# A minibinder against interleukin-18

The surface of interleukin-18 covered by this binder was broad and largely acidic. Strands and a neighbouring loop presented a patch of hydrophobic side chains, flanked by carboxylates, a short polar helix and a charged loop. The binder was a helical protein of 92 residues.

Target sequence: GYFGKLESKLSVIRNLNDQVLFIDQGNRPLFEDMTDSDSRDNAPRTIFIISMYKDSQPRGMAVTISVKSEKISTLSSENKIISFKEMNPPDNIKDTKSDIIFFQRSVPGHDNKMQFESSSYEGYFLASEKERDLFKLILKKEDELGDRSIMFTVQNED

Starting binder: GEPLVFDDGSLNLDGAIRRLIAAVREQAARPEPDADELFRQVRSILAPFVERGAGAAISTARIALKLELRRIEDPEVRAALLQKVSELSRSQ

Co-folded model of the target and the binder:
Amino acid sequence: GYFGKLESKLSVIRNLNDQVLFIDQGNRPLFEDMTDSDSRDNAPRTIFIISMYKDSQPRGMAVTISVKSEKISTLSSENKIISFKEMNPPDNIKDTKSDIIFFQRSVPGHDNKMQFESSSYEGYFLASEKERDLFKLILKKEDELGDRSIMFTVQNED
Amino acid sequence: GEPLVFDDGSLNLDGAIRRLIAAVREQAARPEPDADELFRQVRSILAPFVERGAGAAISTARIALKLELRRIEDPEVRAALLQKVSELSRSQ
Repeated sequence: GYFGKLESKLSVIRNLNDQVLFIDQGNRPLFEDMTDSDSRDNAPRTIFIISMYKDSQPRGMAVTISVKSEKISTLSSENKIISFKEMNPPDNIKDTKSDIIFFQRSVPGHDNKMQFESSSYEGYFLASEKERDLFKLILKKEDELGDRSIMFTVQNED
Repeated sequence: GEPLVFDDGSLNLDGAIRRLIAAVREQAARPEPDADELFRQVRSILAPFVERGAGAAISTARIALKLELRRIEDPEVRAALLQKVSELSRSQ
């Protein structure tokens, strides 16, 4: 393939309100207030497999984001809709633009905060969005500087 | 109905979660939701898990319950039921 998988890391992902990303019983990505104990107790649905792939330097780190429920599912931005699709992270990626590839970068000035830009939709980022009382993982067009909704912390669990 | 405990003695967490979700939806559909009744239903569904000390399963079920409560459209009903169910977490 054109881009070979370098390595994978197990991570807990949180939005800037310290809510933990997880998949619910229907494999939908949501954020919820969890203690560290709750996060551990709800594994593996709170543990994300971030797989890193070779890419050109200016694009950032090309990653896929997967989770194990009954089977492994990989995060997709197909049609600008965030969902988990049942598939393993590929060993190789042939296209620099893909619905399952995000470019992971540190937020400027904040080494411990990350943002994830869709490789298929330039300028669109993973974001936490409150809809009524639920916090969902969505794809959002960046429209203002310093938008906290597209910022996350990624904690290694390896 | 689906059992909460399988014949081999193992706990049916998925079944418990389905029952919890159903209980929330039934209460939310009533003209006057009864938070005390929901609390009793939740305790009844989780009782086999508490009896067996299944802390991880209880945590998973509570998260699933909280998510379903957050889906309730009426904000006053949602707040009242979330508050009542939170008392269960503090008492366990």

The binder's third helix ran from the target's helical D38, D41 and N42, across F22, L30 and M34, toward E32, D33, D133 and L134. Its first helix touched target Q25, and its fourth reached target D133.

Every verdict on binding came from a computed assessment of the interface, and the structures too were predicted rather than measured. Each candidate was made from the template, meaning the best design up to that point, and all replacements were in the binder.

## L69V + E73Y

L69V + E73Y left the design a stronger predicted binder. Binder E73, in a loop, had formed a salt bridge with target R132, and tyrosine packed against that arginine instead. An aromatic ring can pair well with a guanidinium group, which may explain the gain. Binder position 69 had no steady target contact before or after, though an indirect contribution remained possible. Both replacements entered the template.

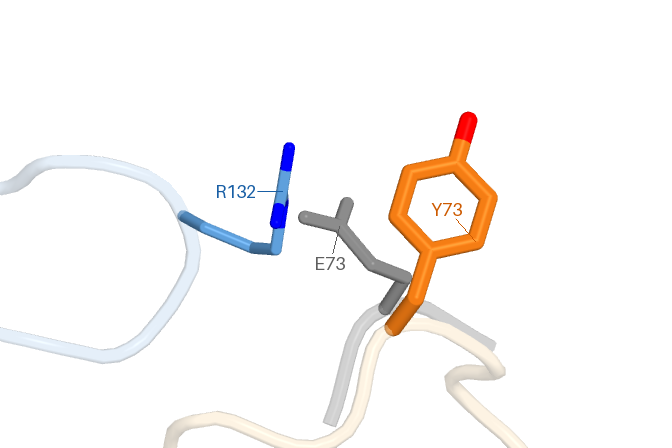
Binder E73Y beside target R132, with the old side chain in gray, the new one in orange and the target in blue. Only one of the repeated predictions is pictured each time, with dashes for its possible hydrogen bonds; the discussion ignores those that don't recur across predictions.

## T60P + V69L

T60P + V69L was expected to lower affinity. Proline rested on target D41 and N42 but lacked threonine's hydrogen bond to N42. Binder I21 gained contact with target Q25, while binder R70 and R71 lost their respective salt bridges to target D133 and D24. Proline may have distorted the third helix, although the return to leucine at position 69, still without steady target contact, could also have mattered. The template stood.

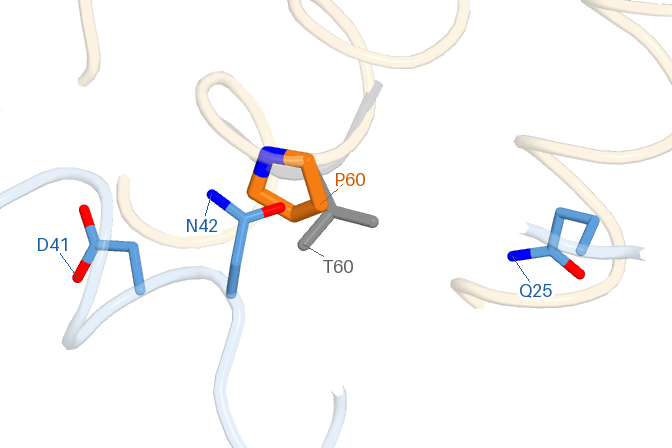
Binder T60P with target Q25, D41 and N42.

## D14K + S59H

For D14K + S59H, the computed verdict was strongly unfavorable. Binder S59 had hydrogen-bonded to target D38 and N42, whereas binder D14 only grazed target Q25. The candidate could not be placed reliably on the target and was dropped. Loss of the serine's bonds was a plausible cause, but could not be separated from the charge reversal in the first helix.

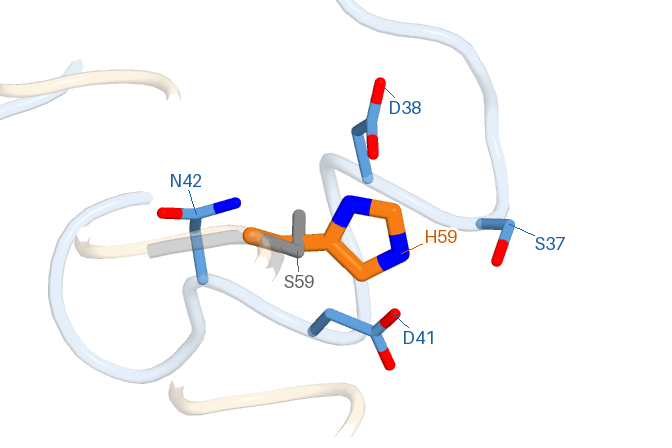
Binder S59H laid onto the template's pose, near target S37, D38, D41 and N42.

## I63R + L67K

After I63R + L67K, modelled binding moved sharply downward. Binder I63 had lain against target F22, E32 and M34, and binder L67 against target F22 and L30. No dependable bound arrangement emerged, and the template was kept. Despite the acidic surroundings, two charged groups were probably too costly to bury on this hydrophobic patch.

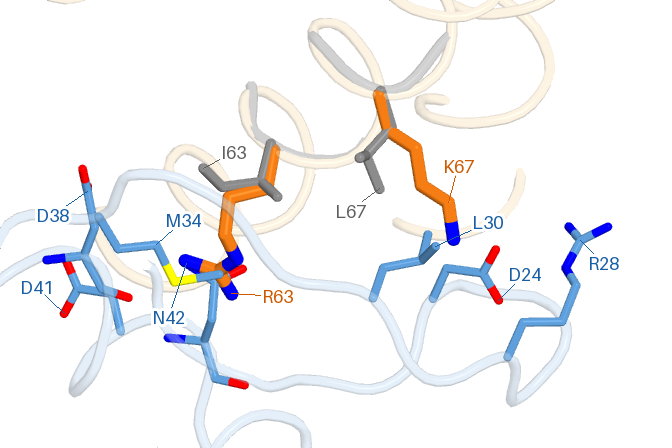
Binder I63R + L67K laid onto the template's pose, among target residues including D24, L30, M34 and D38.

## A56I + Y73F

The predicted effect of A56I + Y73F was much weaker binding. Binder A56 had touched target D41 and binder Y73 target R132, but the candidate's position was too uncertain to assign new contacts. Either a β-branched side chain in the helix or the missing tyrosine hydroxyl might have been responsible. Neither replacement was retained.

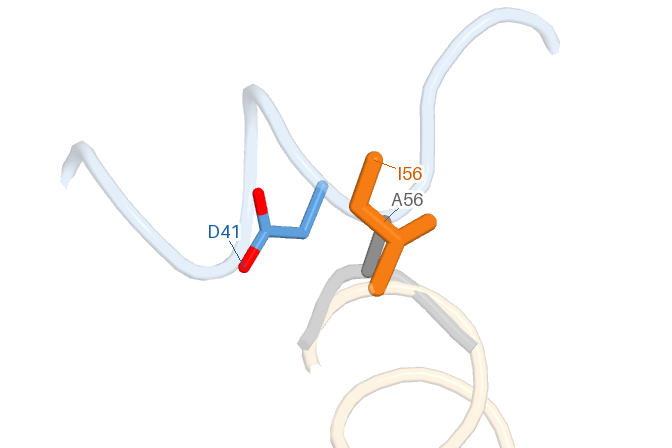
Binder A56I beside target D41.

## I17V + I63T

I17V + I63T made the design a far weaker binder in the prediction. Valine preserved the first helix's contact with target Q25. Threonine still reached target F22 but no longer E32 or M34, and binder S59 and T60 lost their hydrogen bonds to target N42. The smaller, more polar residue probably underfilled the hydrophobic patch and loosened its neighbours. The candidate was discarded.

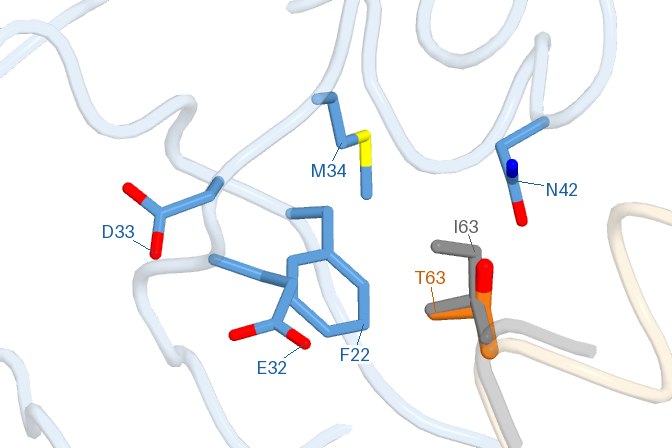
Binder I63T with target F22, E32, D33, M34 and N42.

## T60Q + S86D

T60Q + S86D was expected to raise affinity. Where threonine had hydrogen-bonded to target N42, the longer glutamine lay against N42 and bonded to the backbone of target D41. Binder position 86, in the fourth helix, made no lasting target contact in either form. Glutamine's reach was therefore the likelier explanation, though it was not tested alone. Both replacements were carried forward.

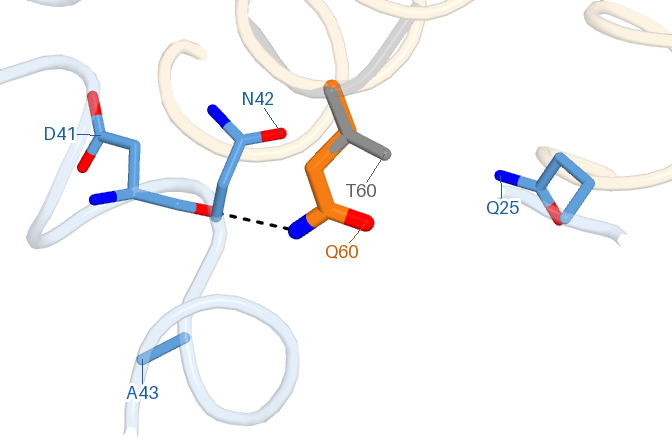
Binder T60Q with target Q25, D41, N42 and A43.

## A56L + R70H

On A56L + R70H, the modelled verdict was decidedly unfavorable, by a large margin. Binder R70 had formed salt bridges with target E32, D33 and D133 and a hydrogen bond to the D133 backbone. The shorter, mostly neutral histidine stayed against target D133 and L134 but exchanged that network for a hydrogen bond to E32, a likely source of the loss. Leucine maintained contact with target D41, while binder R71 left target L134. The template was unchanged.

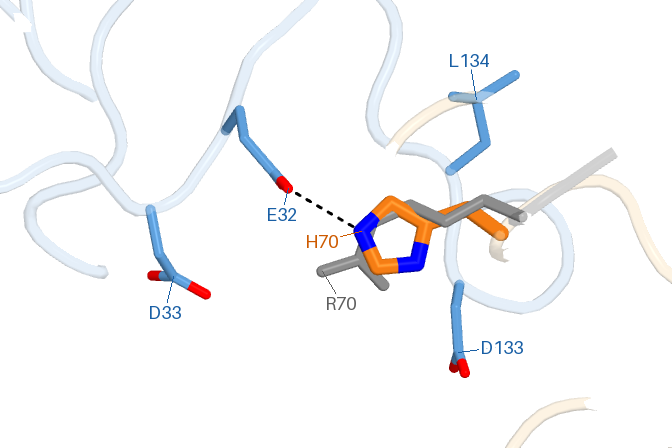
Binder R70H with target E32, D33, D133 and L134.

## I17A + L82Y

With I17A + L82Y, predicted binding fell far below that of the template, which was kept. Binder L82 had only brushed target D133, whereas tyrosine hydrogen-bonded to target E32 and D33, and binder K66 gained a bond to the D33 backbone. Alanine gave up the contact with target Q25. The new bonds may not have repaid the lost packing and the cost of stripping water from carboxylates.

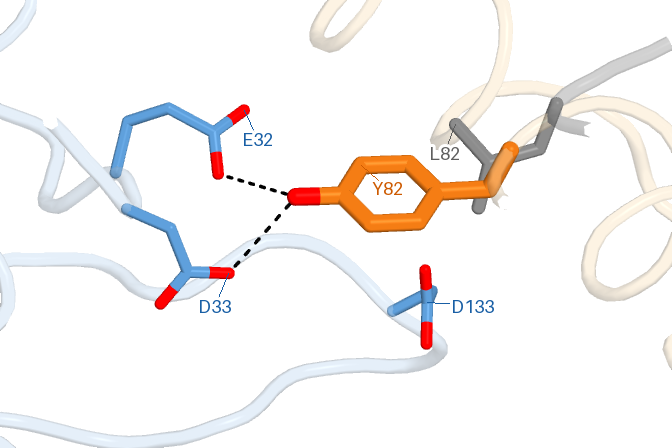
Binder L82Y with target E32, D33 and D133.

## I17A + K66R

The expected effect of I17A + K66R was weaker binding. Arginine retained lysine's packing against target E32 and added salt bridges to E32 and D33, but alanine scarcely reached target Q25. A further decline with I17A, again despite added polar contacts, suggested that the isoleucine's bulk mattered. The pair was set aside.

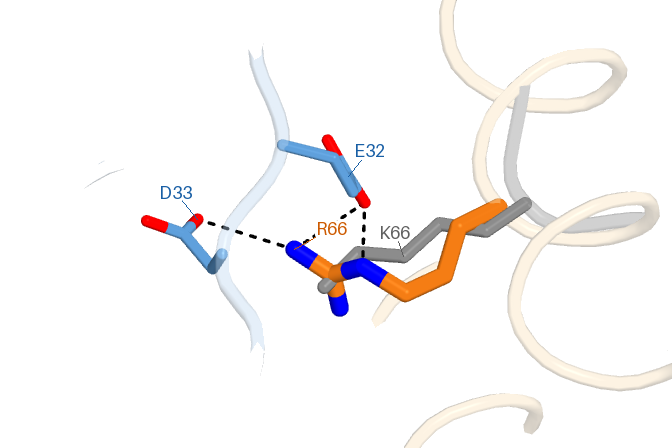
Binder K66R with target E32 and D33.

## G55H + A56K

G55H + A56K left the design an about equally good binder, as modelled. Histidine, like glycine, only skimmed target D41, and lysine leaned on D41 as alanine had, without forming a salt bridge. This part of the third helix apparently had room for some larger side chains but gained nothing from these, so the template stayed.

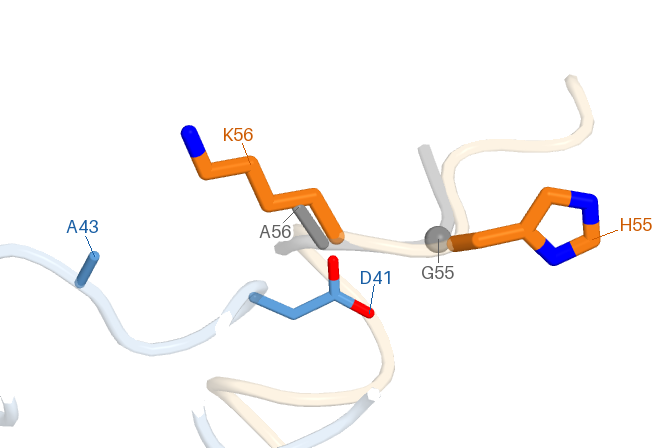
Binder G55H + A56K with target D41 and A43.

## G55R + I63H

G55R + I63H was expected to lower affinity greatly. Arginine gained a hydrogen bond to target S37 and a salt bridge to D41, while histidine kept target M34 but lost F22. Binder R62 and R70 also lost salt bridges to target D38 and D33, respectively, and binder K66 no longer packed against target E32. A polar ring at the centre probably seated the helix poorly. Neither replacement was adopted.

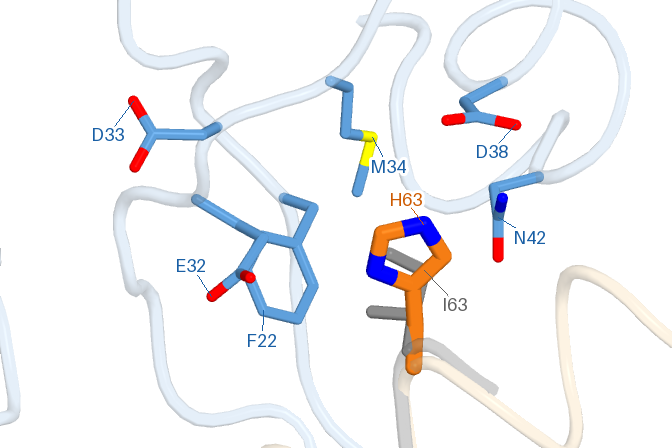
Binder I63H among target residues including F22, E32, M34 and D38.

## I17E + S59P

The predicted verdict on I17E + S59P was heavily unfavorable. Glutamate still touched target Q25. Proline remained against target D41 but lacked serine's hydrogen bonds to D38 and N42, and binder A56 lost contact with D41. The missing hydroxyl and a strained helix were both plausible causes, though the new charge could have contributed. The template was retained.

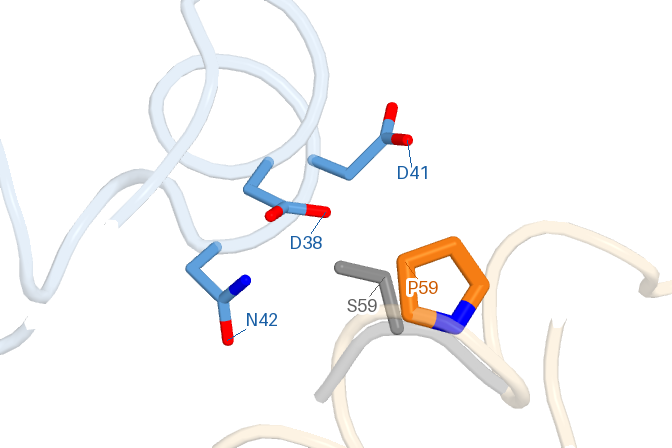
Binder S59P with target D38, D41 and N42.

## A56R + S59H

After A56R + S59H, computed binding moved downward. Arginine hydrogen-bonded to the backbone of target D41 and A43. Histidine bonded to target D41 and, through its own backbone, to N42, but serine's bond to target D38 was gone. Binder I63 and K66 also gained contacts, so the contacts alone did not readily explain the decline. The candidate was not carried forward.

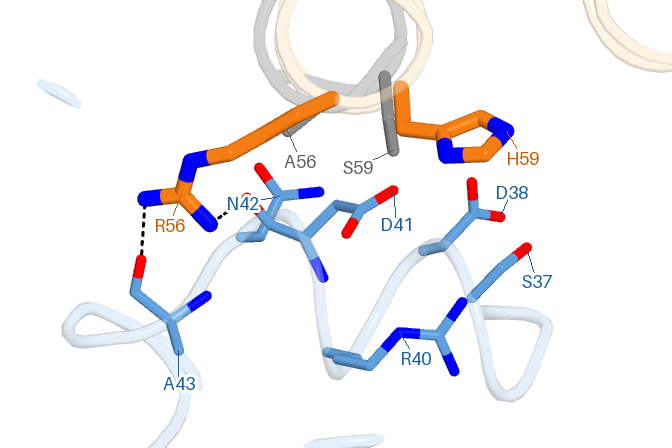
Binder A56R + S59H among target residues including D38, D41, N42 and A43.

## I63L + L67T

The modelled effect of I63L + L67T was stronger binding. Isoleucine had contacted target F22 and M34 in this template, and leucine extended that packing to E32 and N42. Threonine at binder position 67 made only glancing contact where leucine had covered target F22 and L30. Binder A64 now met target Q25, although binder R70 lost its bridge to target D33. A reshaped hydrophobic residue and a smaller neighbour may together have let the helix settle better. The pair joined the template.

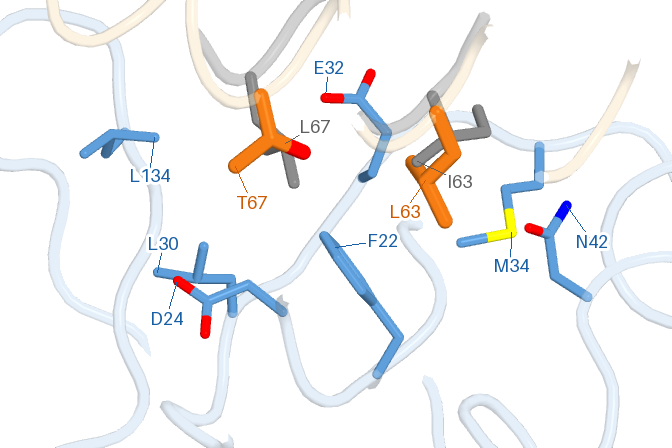
Binder I63L + L67T among target residues including F22, L30, E32, M34 and N42.

## R70Y + Y73W

R70Y + Y73W left a much weaker predicted binder. Tyrosine hydrogen-bonded to target E32 and lay against E32, D133 and L134, but could not reproduce arginine's salt bridges. Tryptophan lost the contact with target R132. Binder T67 gained packing against target F22 and L30, while binder R71 slipped from target L134. Lost charge pairing and lost loop contact could both have contributed, and the template stood.

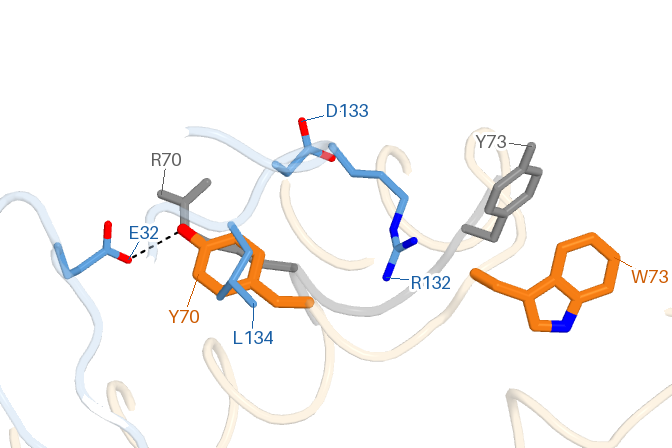
Binder R70Y + Y73W with target E32, R132, D133 and L134.

## S59R + R71L

S59R + R71L was expected to reduce affinity steeply. The new arginine lay against target S37, D38 and D41 and formed a salt bridge with D41, at the expense of serine's hydrogen bonds. Leucine kept the contact with target L134 and removed a like-charge approach to target R28, but forfeited the bridge to target D24. The original polar pairings appeared to be worth more, and both residues were kept as they had been.

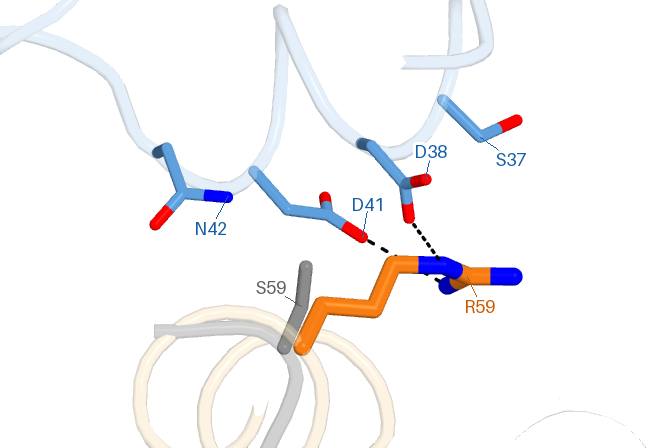
Binder S59R with target S37, D38, D41 and N42.

## I17K + R70A

For I17K + R70A, the computed verdict was unfavorable. Lysine still met target Q25 but brought a positive charge near target R45. Alanine touched target D133 and L134 without arginine's bridges to E32 and D133. Binder A64 lost target Q25, while binder R78 and L82 gained packing on target R132 and D133, respectively, perhaps cushioning the electrostatic losses. The template remained.

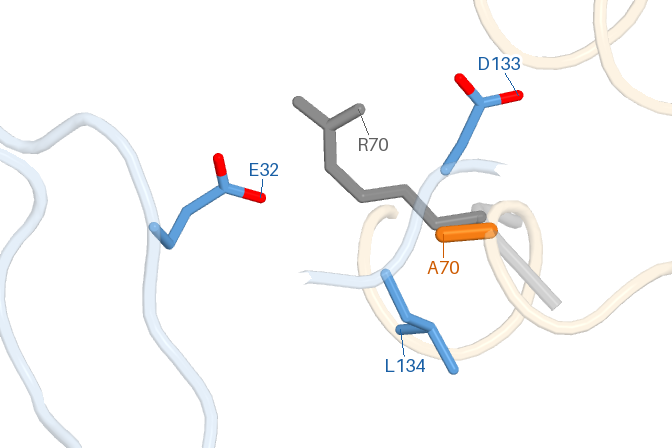
Binder R70A with target E32, D133 and L134.

## The resulting design

The best design carried T60Q + I63L + L67T + L69V + E73Y + S86D. It was predicted to bind far better than the starting binder, through a confidently modelled interface.

Final binder: GEPLVFDDGSLNLDGAIRRLIAAVREQAARPEPDADELFRQVRSILAPFVERGAGAAISQARLALKTEVRRIYDPEVRAALLQKVDELSRSQ

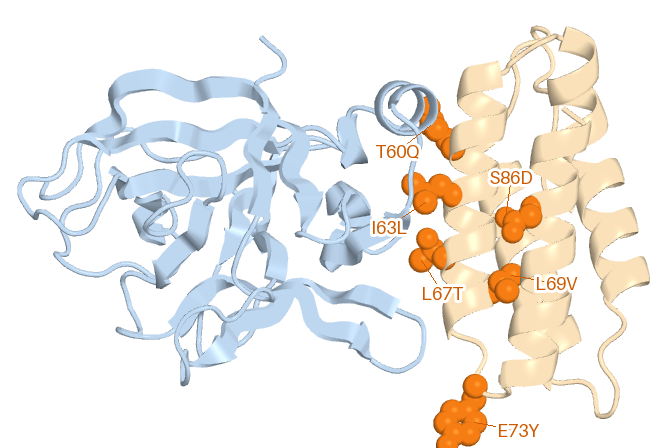
The final complex, with the target in pale blue, the binder in pale orange and side chains that differ from the start as orange spheres.

## What this surface asked of a binder

The predictions favored a helix with a hydrophobic centre and well-placed polar groups on either side. Because replacements came in pairs, each preference was an inference. Binder position 63 suited an aliphatic side chain over target F22 and M34, best as leucine accompanied by threonine at 67. Facing target D38, D41 and N42, the favored binder residues were a small hydrogen-bonding serine at 59 and a longer glutamine at 60.

Basic binder residues met the acidic rim: R70 with target E32 and D133, supported by R62, K66, R71 and R78. At the edges, the predictions favored binder I17 against target Q25 and binder Y73 against target R132.

They argued against proline in the contact helix, polar or charged residues at binder position 63, bulky ones at 59, and removal of R70 or I17. Extra hydrogen bonds and salt bridges elsewhere did not rescue predicted binding once these contacts had been disturbed.